# A minibinder against a Dclasvirinae minor tail protein

A methionine on a long helix of the Dclasvirinae minor tail protein sits ringed by side chains of the starting 74-residue minibinder. Nearby, the binder's sixth strand pairs with a target strand. All structures and outcomes here come from computation and remain predictions untested by measurement.

Target sequence: MARIEFNYNDIEIRSNIADLERKVDKAVDDTMSYHALEGTKYMKENAPWTDRTTAARNGLHAIPSQPRPGLHEIVFSHTVHYGIWLEIANSGRYQIIMPTVSHEGQLLMQRLRGLFGKLDRMTS

Starting binder sequence: MKLIKRYKNPIKELFEKNKGPDEEYIFREKIDEDGEPVIEVEDKDGIVLIYEDLVVYEDDDGNEYYIDEVVFEL

Modelled complex:
């Protein structure tokens, strides 16, 4: 459930609040989806190993989901069974997941900041 | 599917390494409603992201899955 609350007892006002909550939730979902796609691209472009078969690189995914209204997730994963070795071995020489979650997280915060800054100006 | 291993996600170190001069972050170690350790990262404008540890799960066929999650909640 969205956290925006207006204390009015008017059905039209309550309907308008619900519409705003849906629009904000959709905008966040679109933003998460964008950063998931960029995260997948970033991981595949920046994975530090040299591929002979491309299986590990092609198995890098960032997948967005929205388990419920107001809850948004991106899952970053290796889908090859040796992916954990790539991430942690040799002092992180082949690491890609952890750098990507930080990189995309910082960009995601900037984009969400812009989104909610705009919303704050609308409701001030 | 069962959890077989957890690796600490160095989110604080990664964020601070790459932050710009106008950026400030607050990091909070918490336990989520499922009992799992998480790190909240909050920026100067109050945007909060929730990072989970890196986890390895094993399914019933013995296949291992390697996941890291970023969560945003309204």
């Amino acid at each position: 459930m969205a956290r925006i609350e207006f204390n009015y007892n008017d059905i039209e006002i309550r309907s308008n609040i619900a519409d705003l909550e849906r629009k904000v939730d959709k905008a966040v979902d679109d933003t998460m989806s964008y950063h998931a796609l960029e995260g997948t691209k970033y991981m595949k472009e920046n994975a530090p190993w040299t591929d002979r078969t491309t299986a590990a690189r092609n198995g890098l995914h960032a997948i967005p989901s929205q388990p419920r209204p107001g809850l948004h997730e991106i899952v970053f994963s290796h889908t090859v069974h040796y992916g954990i070795w790539l991430e942690i071995a040799n002092s992180g020489r082949y690491q890609i997941i952890m750098p990507t979650v930080s990189h995309e997280g910082q960009l995601l915060m900037q984009r969400l900041r812009g989104l909610f800054g705009k919303l704050d100006r609308m409701t001030s | 599917m069962k959890l077989i291993k957890r690796y600490k996600n160095p989110i604080k170190e990664l964020f601070e390494k790459n932050k710009g001069p106008d950026e400030e972050y607050i990091f909070r170690e918490k336990i989520d409603e499922d009992g799992e350790p998480v790190i909240e990262v909050e920026d100067k404008d109050g945007i909060v992201l929730i990072y989970e540890d890196l986890v390895v799960y094993e399914d019933d066929d013995g296949n291992e899955y390697y996941i890291d999650e970023v969560v945003f909640e309204l």

Mutations are always in the binder. Each mutant is built on and compared with the baseline, the best design up to that point.

## The helix face and the paired strand

Asp43Thr+Asp68Pro alters two aspartates. Asp43, in strand 3, touches target Met109 and forms a salt bridge with Arg113, while Asp68, in strand 6, pairs its backbone with target Phe76. The result is a large loss of predicted affinity, with no reliable placement of the binder. Proline lacks the amide hydrogen used in strand pairing and threonine lacks the charge, so either could be responsible.

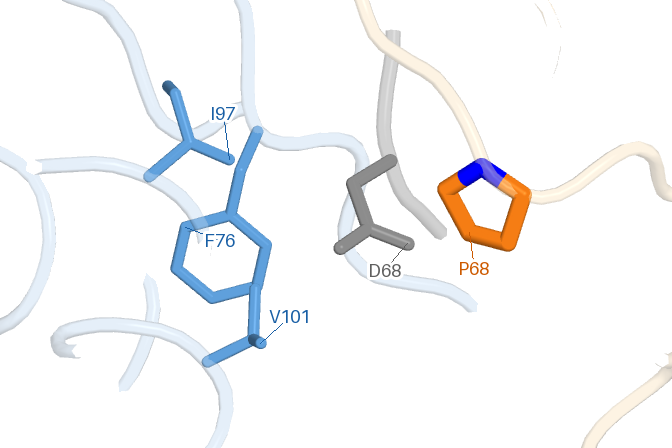
Asp68Pro overlaid on the baseline pose near target Phe76, Ile97 and Val101, with the old side chain gray, the new one orange and target residues blue. Each close-up shows one of several predicted models, with close polar atoms joined by dashes; the text goes by what most predictions agree on, which may be fewer bonds.

Glu23Asp shortens a loop residue that hydrogen-bonds to target Gln110. In the model, this mutant looks like neither a better nor a worse binder than the baseline. Asp23 makes no lasting contact, suggesting that the bond is dispensable.

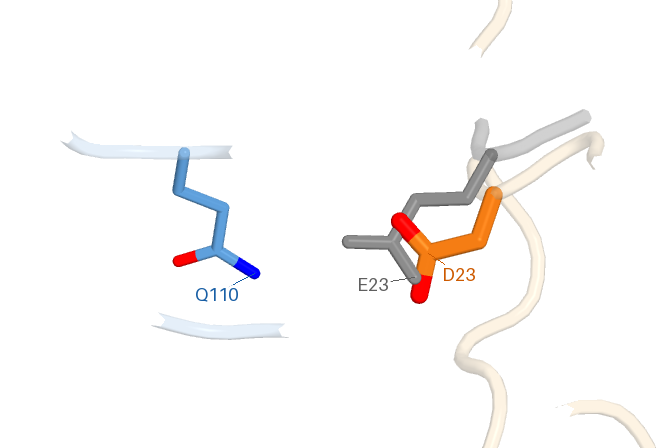
Glu23Asp beside target Gln110.

Asp43Gln puts a longer, neutral amide in place of the acid paired with target Arg113. The modelled grip loosens greatly. No dependable pose emerges, and the lost charge pair is a likely cause, perhaps compounded by the extra length.

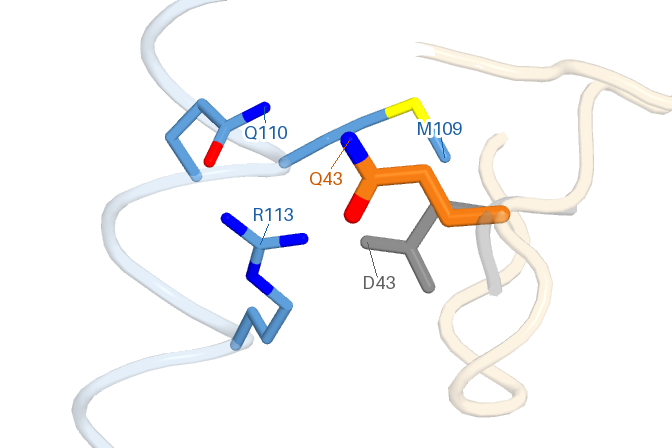
Asp43Gln with target Met109, Gln110 and Arg113.

Leu49Lys changes a strand 4 residue resting on target Gly105, Leu108 and Met109. The computed binding verdict is strongly unfavorable. The binder has no well-defined position, probably because burying a charge against this nonpolar patch is costly.

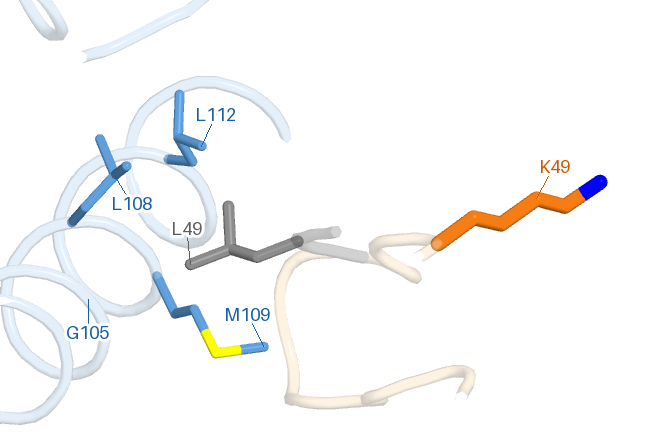
Leu49Lys overlaid on the baseline pose near target Gly105, Leu108, Met109 and Leu112.

Val41Phe+Ile67Val enlarges a strand 3 contact with target Met109 and trims a strand 6 contact with target Val75. Predicted affinity falls. The pose is uncertain, so crowding by the ring cannot be distinguished from reduced packing by the smaller valine.

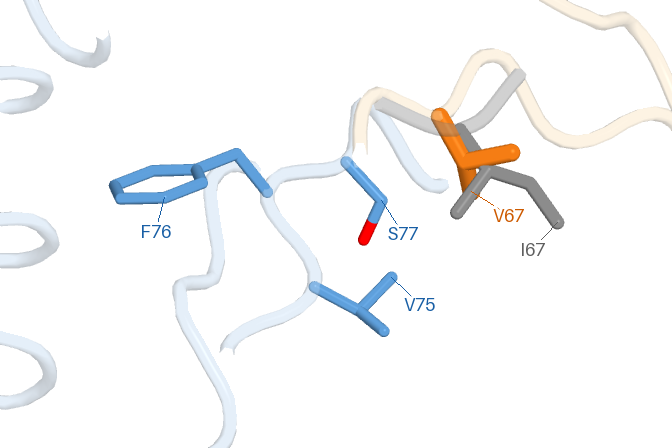
Ile67Val with target Val75, Phe76 and Ser77.

Tyr51Phe removes the hydroxyl from a strand 4 ring that lies against target Val101 and hydrogen-bonds to its backbone. The mutant looks like a better binder in the prediction and becomes the baseline. Phe51 touches both Val101 and Gly105 of the target, so a purely nonpolar ring appears to suit this helix surface.

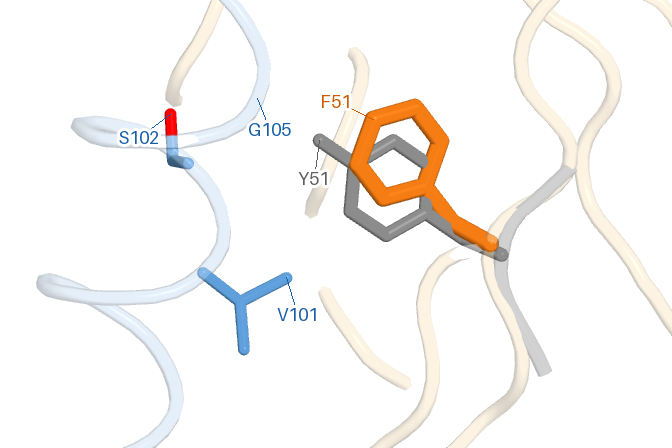
Tyr51Phe with target Val101, Ser102 and Gly105.

Glu16Thr+Val70Lys changes a helix residue with no persistent target contact and a strand 6 valine that pairs with the backbone of target Ile74 and leans on Phe76. The predicted grip loosens sharply. No trustworthy pose remains. Placing lysine against the aromatic ring is the likelier cause, although neither mutation is tested alone.

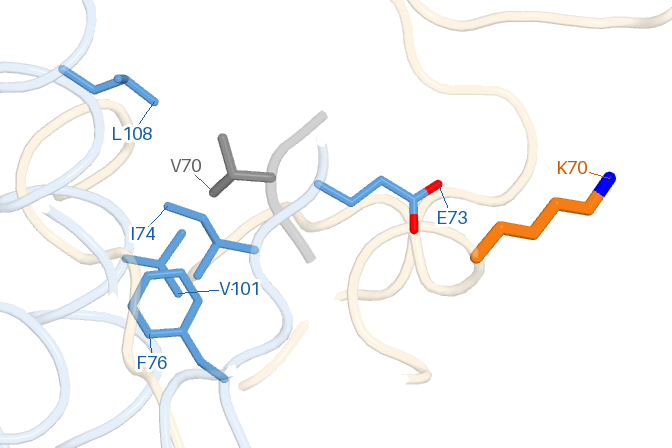
Val70Lys overlaid on the baseline pose near target Ile74, Phe76, Val101 and Leu108.

Asp43Glu lengthens the acid that meets target Met109 and Arg113. Here the modelled binding verdict is unfavorable. Glu43 keeps the salt bridge but leaves Met109, and binder Asp45 loses its own bridge to Arg113. Alongside the glutamine result, this suggests that position 43 needs both negative charge and short reach.

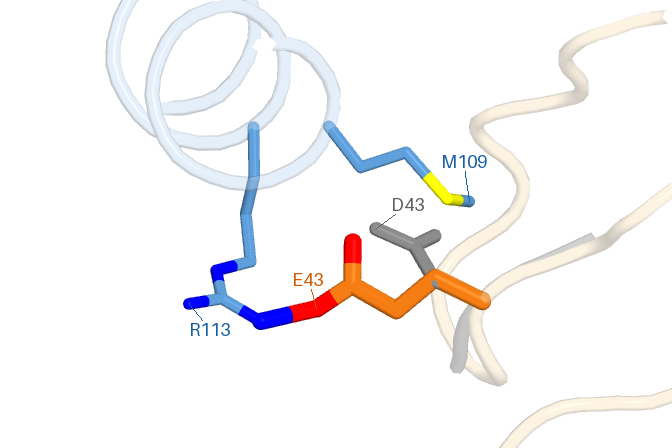
Asp43Glu with target Met109 and Arg113.

Asn9Leu+Phe15His replaces a loop residue grazing target Met98 and Val101, and a helix residue spanning target Ser102, Gly105, Gln106 and Met109. The pair lowers predicted affinity. Leu9 settles against Met98, but His15 holds no stable contact. Losing the broad phenyl packing probably outweighs anything the leucine adds.

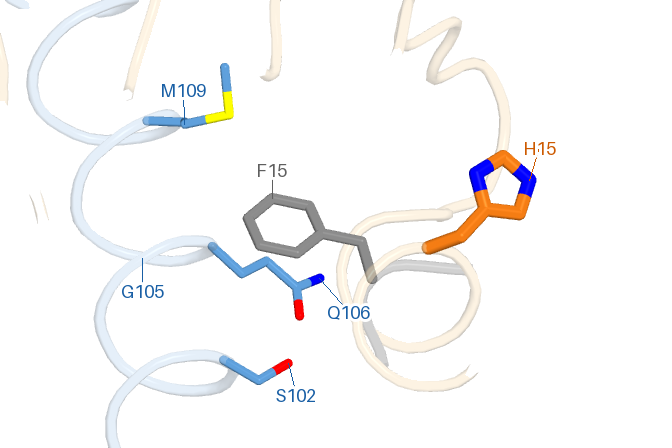
Phe15His with target Ser102, Gly105, Gln106 and Met109.

## Along the sixth strand

Glu69Arg reverses the charge of a residue lying against target Glu73 and Val75. This mutant looks like a better binder in the model and is carried forward. Arg69 keeps both contacts and forms a salt bridge with target Glu73, plausibly turning repulsion into attraction.

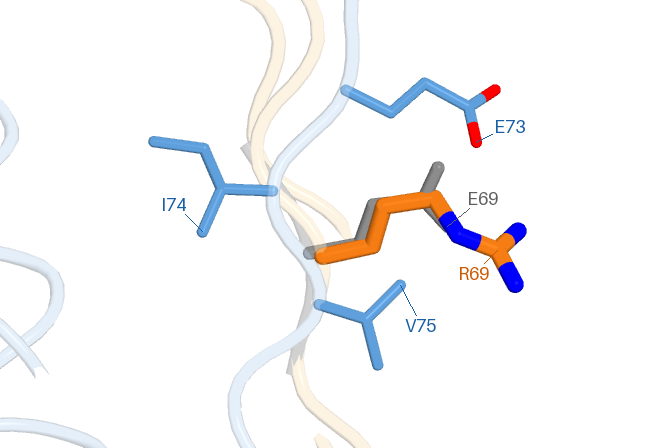
Glu69Arg with target Glu73, Ile74 and Val75.

Asp68Ser shrinks the residue that pairs with target Phe76 and touches Val101. The computed grip neither tightens nor loosens, and the baseline stands. Ser68 gives up Val101 but retains the backbone hydrogen bond, which may be the more important interaction here.

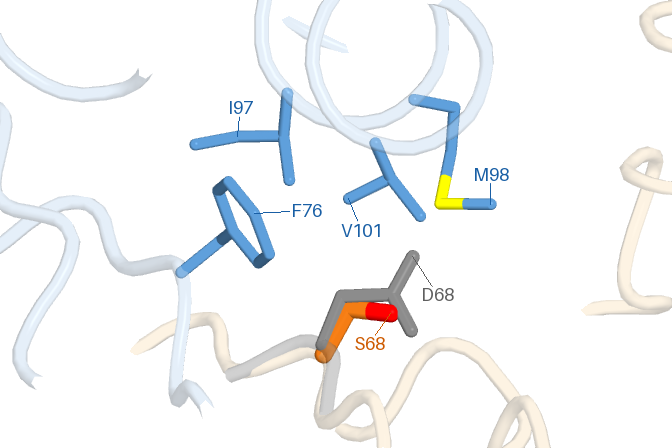
Asp68Ser with target Phe76, Ile97, Met98 and Val101.

Glu52Tyr+Tyr66Ala changes a strand 4 residue with no regular target partner and removes a strand 6 ring that contacts target His78, His81, Gly83 and Ile84. The predicted binding verdict is favorable, and both mutations enter the baseline. Tyr52 still has no partner, while Ala66 keeps the backbone bond to His78 and the contact with Ile84. Elsewhere, binder Asn9, Tyr65 and Val70 gain packing as the binder helix loses hydrogen bonds. These contacts do not clearly explain the gain, and neither mutation can be credited alone.

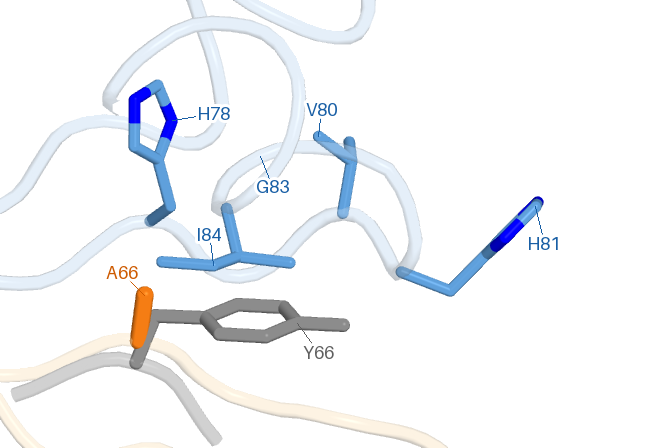
Tyr66Ala with target His78, Val80, His81, Gly83 and Ile84.

## The rim and the adjoining sheet

Lys19Gln+Tyr25His alters two loop residues, the first brushing target Gln106 and the second resting on target Met109. Predicted affinity stays about level, and neither is retained. Gln19 hydrogen-bonds to Gln106 and His25 still meets Met109. The added bond may merely replace one made with water.

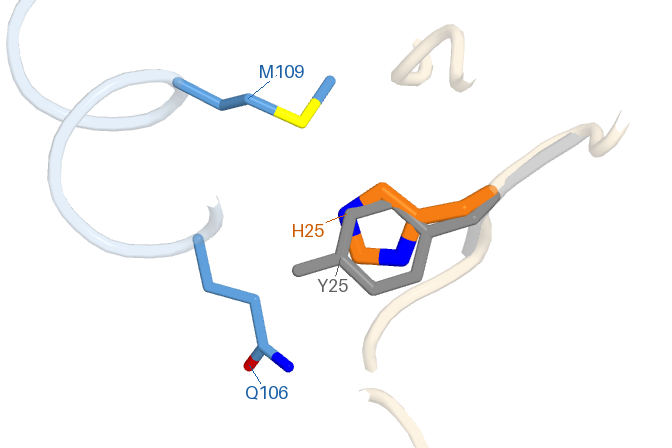
Tyr25His with target Gln106 and Met109.

Leu49Asn+Arg69Ile replaces the leucine on target Gly105, Leu108 and Met109, and the arginine paired with target Glu73. As modelled, the mutant looks like a far worse binder. Asn49 reaches only Met109, Ile69 packs without a salt bridge, and binder Asp43 and Ile47 lose contact with Met109. Weaker nonpolar packing and the missing charge pair may both contribute.

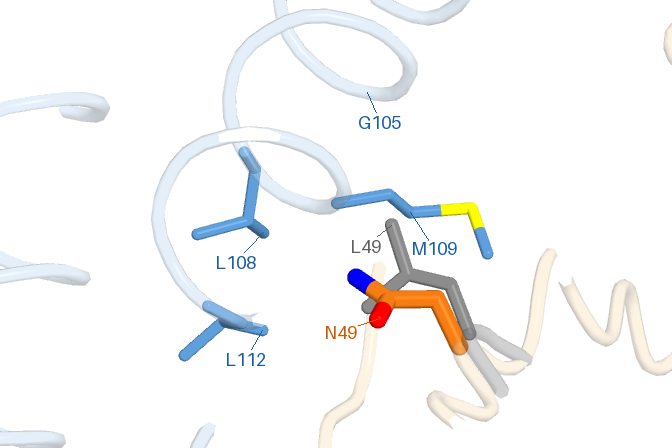
Leu49Asn with target Gly105, Leu108, Met109 and Leu112.

Asn18Arg+Glu23Trp changes a helix residue that skims target Gln106 and a loop acid that, in this baseline, pairs with target Arg113. The expected grip is essentially unchanged, so the baseline stays. Arg18 lies against target His103 and Gln106, whereas Trp23 finds no steady partner. The effects may be small or may cancel.

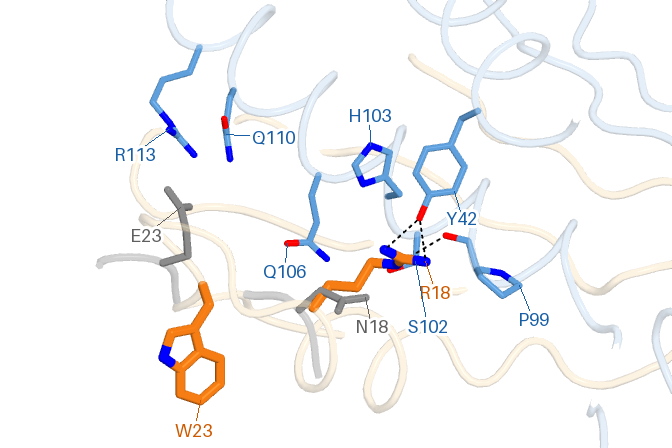
Asn18Arg+Glu23Trp with target residues including His103, Gln106, Gln110 and Arg113.

Asn18Leu makes that same helix position, at the edge of target Gln106, nonpolar. The computed binding verdict is neutral, and asparagine is kept. Leu18 contacts target Ser102 and His103, perhaps too far out on the rim to add much.

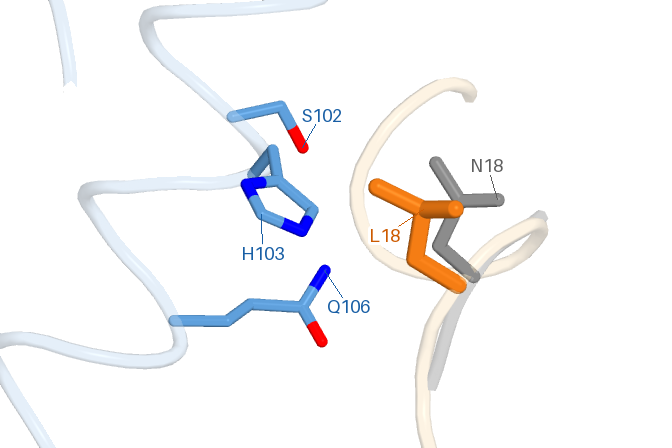
Asn18Leu with target Ser102, His103 and Gln106.

Ala66Tyr+Asp68Lys restores the ring beside target Ile84 and reverses the charge beside target Val101. The mutant shows a loss of predicted affinity. Both backbone bonds persist, Tyr66 regains its earlier contacts, and Lys68 reaches target Ile97, Met98 and Val101, but binder Phe51 leaves target Gly105. The added bulk may shift the sheet, or lysine may suit its nonpolar neighbors poorly.

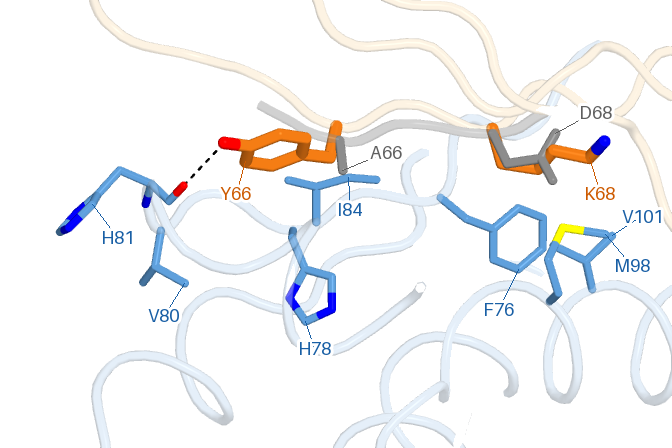
Ala66Tyr+Asp68Lys with target Phe76, His78, His81, Ile84, Met98 and Val101.

Asn18Ser shortens the helix residue that lightly touches target Gln106. In the prediction, it looks neither better nor worse than the baseline and is not adopted. Ser18 hydrogen-bonds to Gln106, yet the position seems tolerant of all the side chains tried.

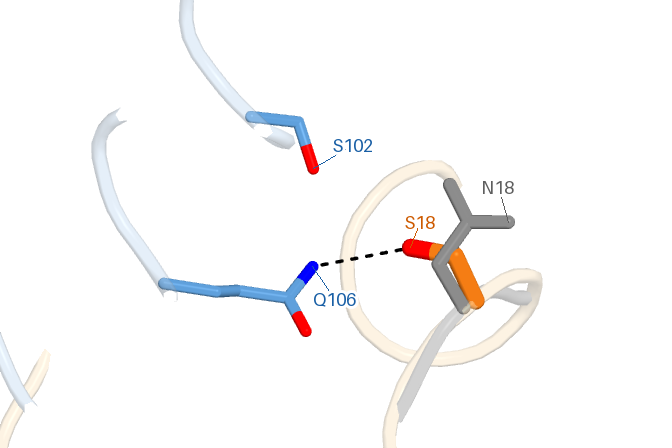
Asn18Ser with target Ser102 and Gln106.

## The whole interface

The best design of the series carries Tyr51Phe+Glu52Tyr+Tyr66Ala+Glu69Arg. It is predicted to bind far better than the starting design, with a confidently modelled interface.

Final binder sequence: MKLIKRYKNPIKELFEKNKGPDEEYIFREKIDEDGEPVIEVEDKDGIVLIFYDLVVYEDDDGNEYAIDRVVFEL

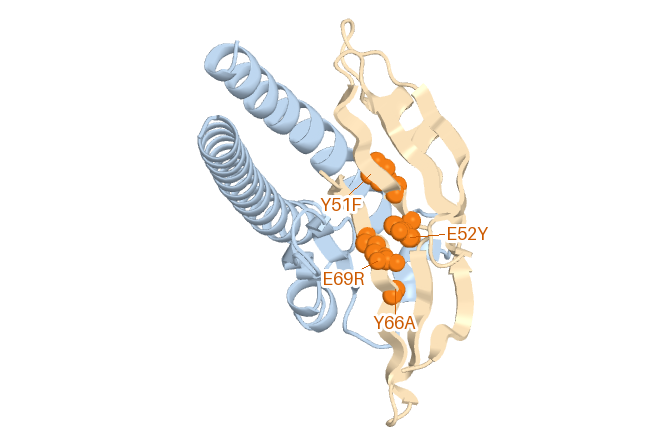
The final complex, with the target pale blue, the binder pale orange and side chains that differ from the start as orange spheres.

The predictions favor a nonpolar surface against the target helix from Val101 to Met109, supplied by binder Leu49 and Phe51 and probably Phe15 and a compact Val41. At its edge, target Arg113 is best met by the short acid of binder Asp43, with Asp45 alongside. Binder Ile47, Phe72 and Leu74 extend the packing toward target Phe116, although no mutant tests them.

Along strand 6, the predictions favor intact backbone pairing, a positive residue at binder position 69 opposite target Glu73, and probably a nonpolar residue at binder position 70. Aspartate or serine serves at 68, and alanine at 66 is favored in combination with Tyr52. Designs should avoid charged or polar groups in the nonpolar patch, a longer or neutral residue at 43, and probably proline or added bulk around positions 66 and 68. Extra rim contacts from binder positions 18 and 19 bring no evident predicted benefit.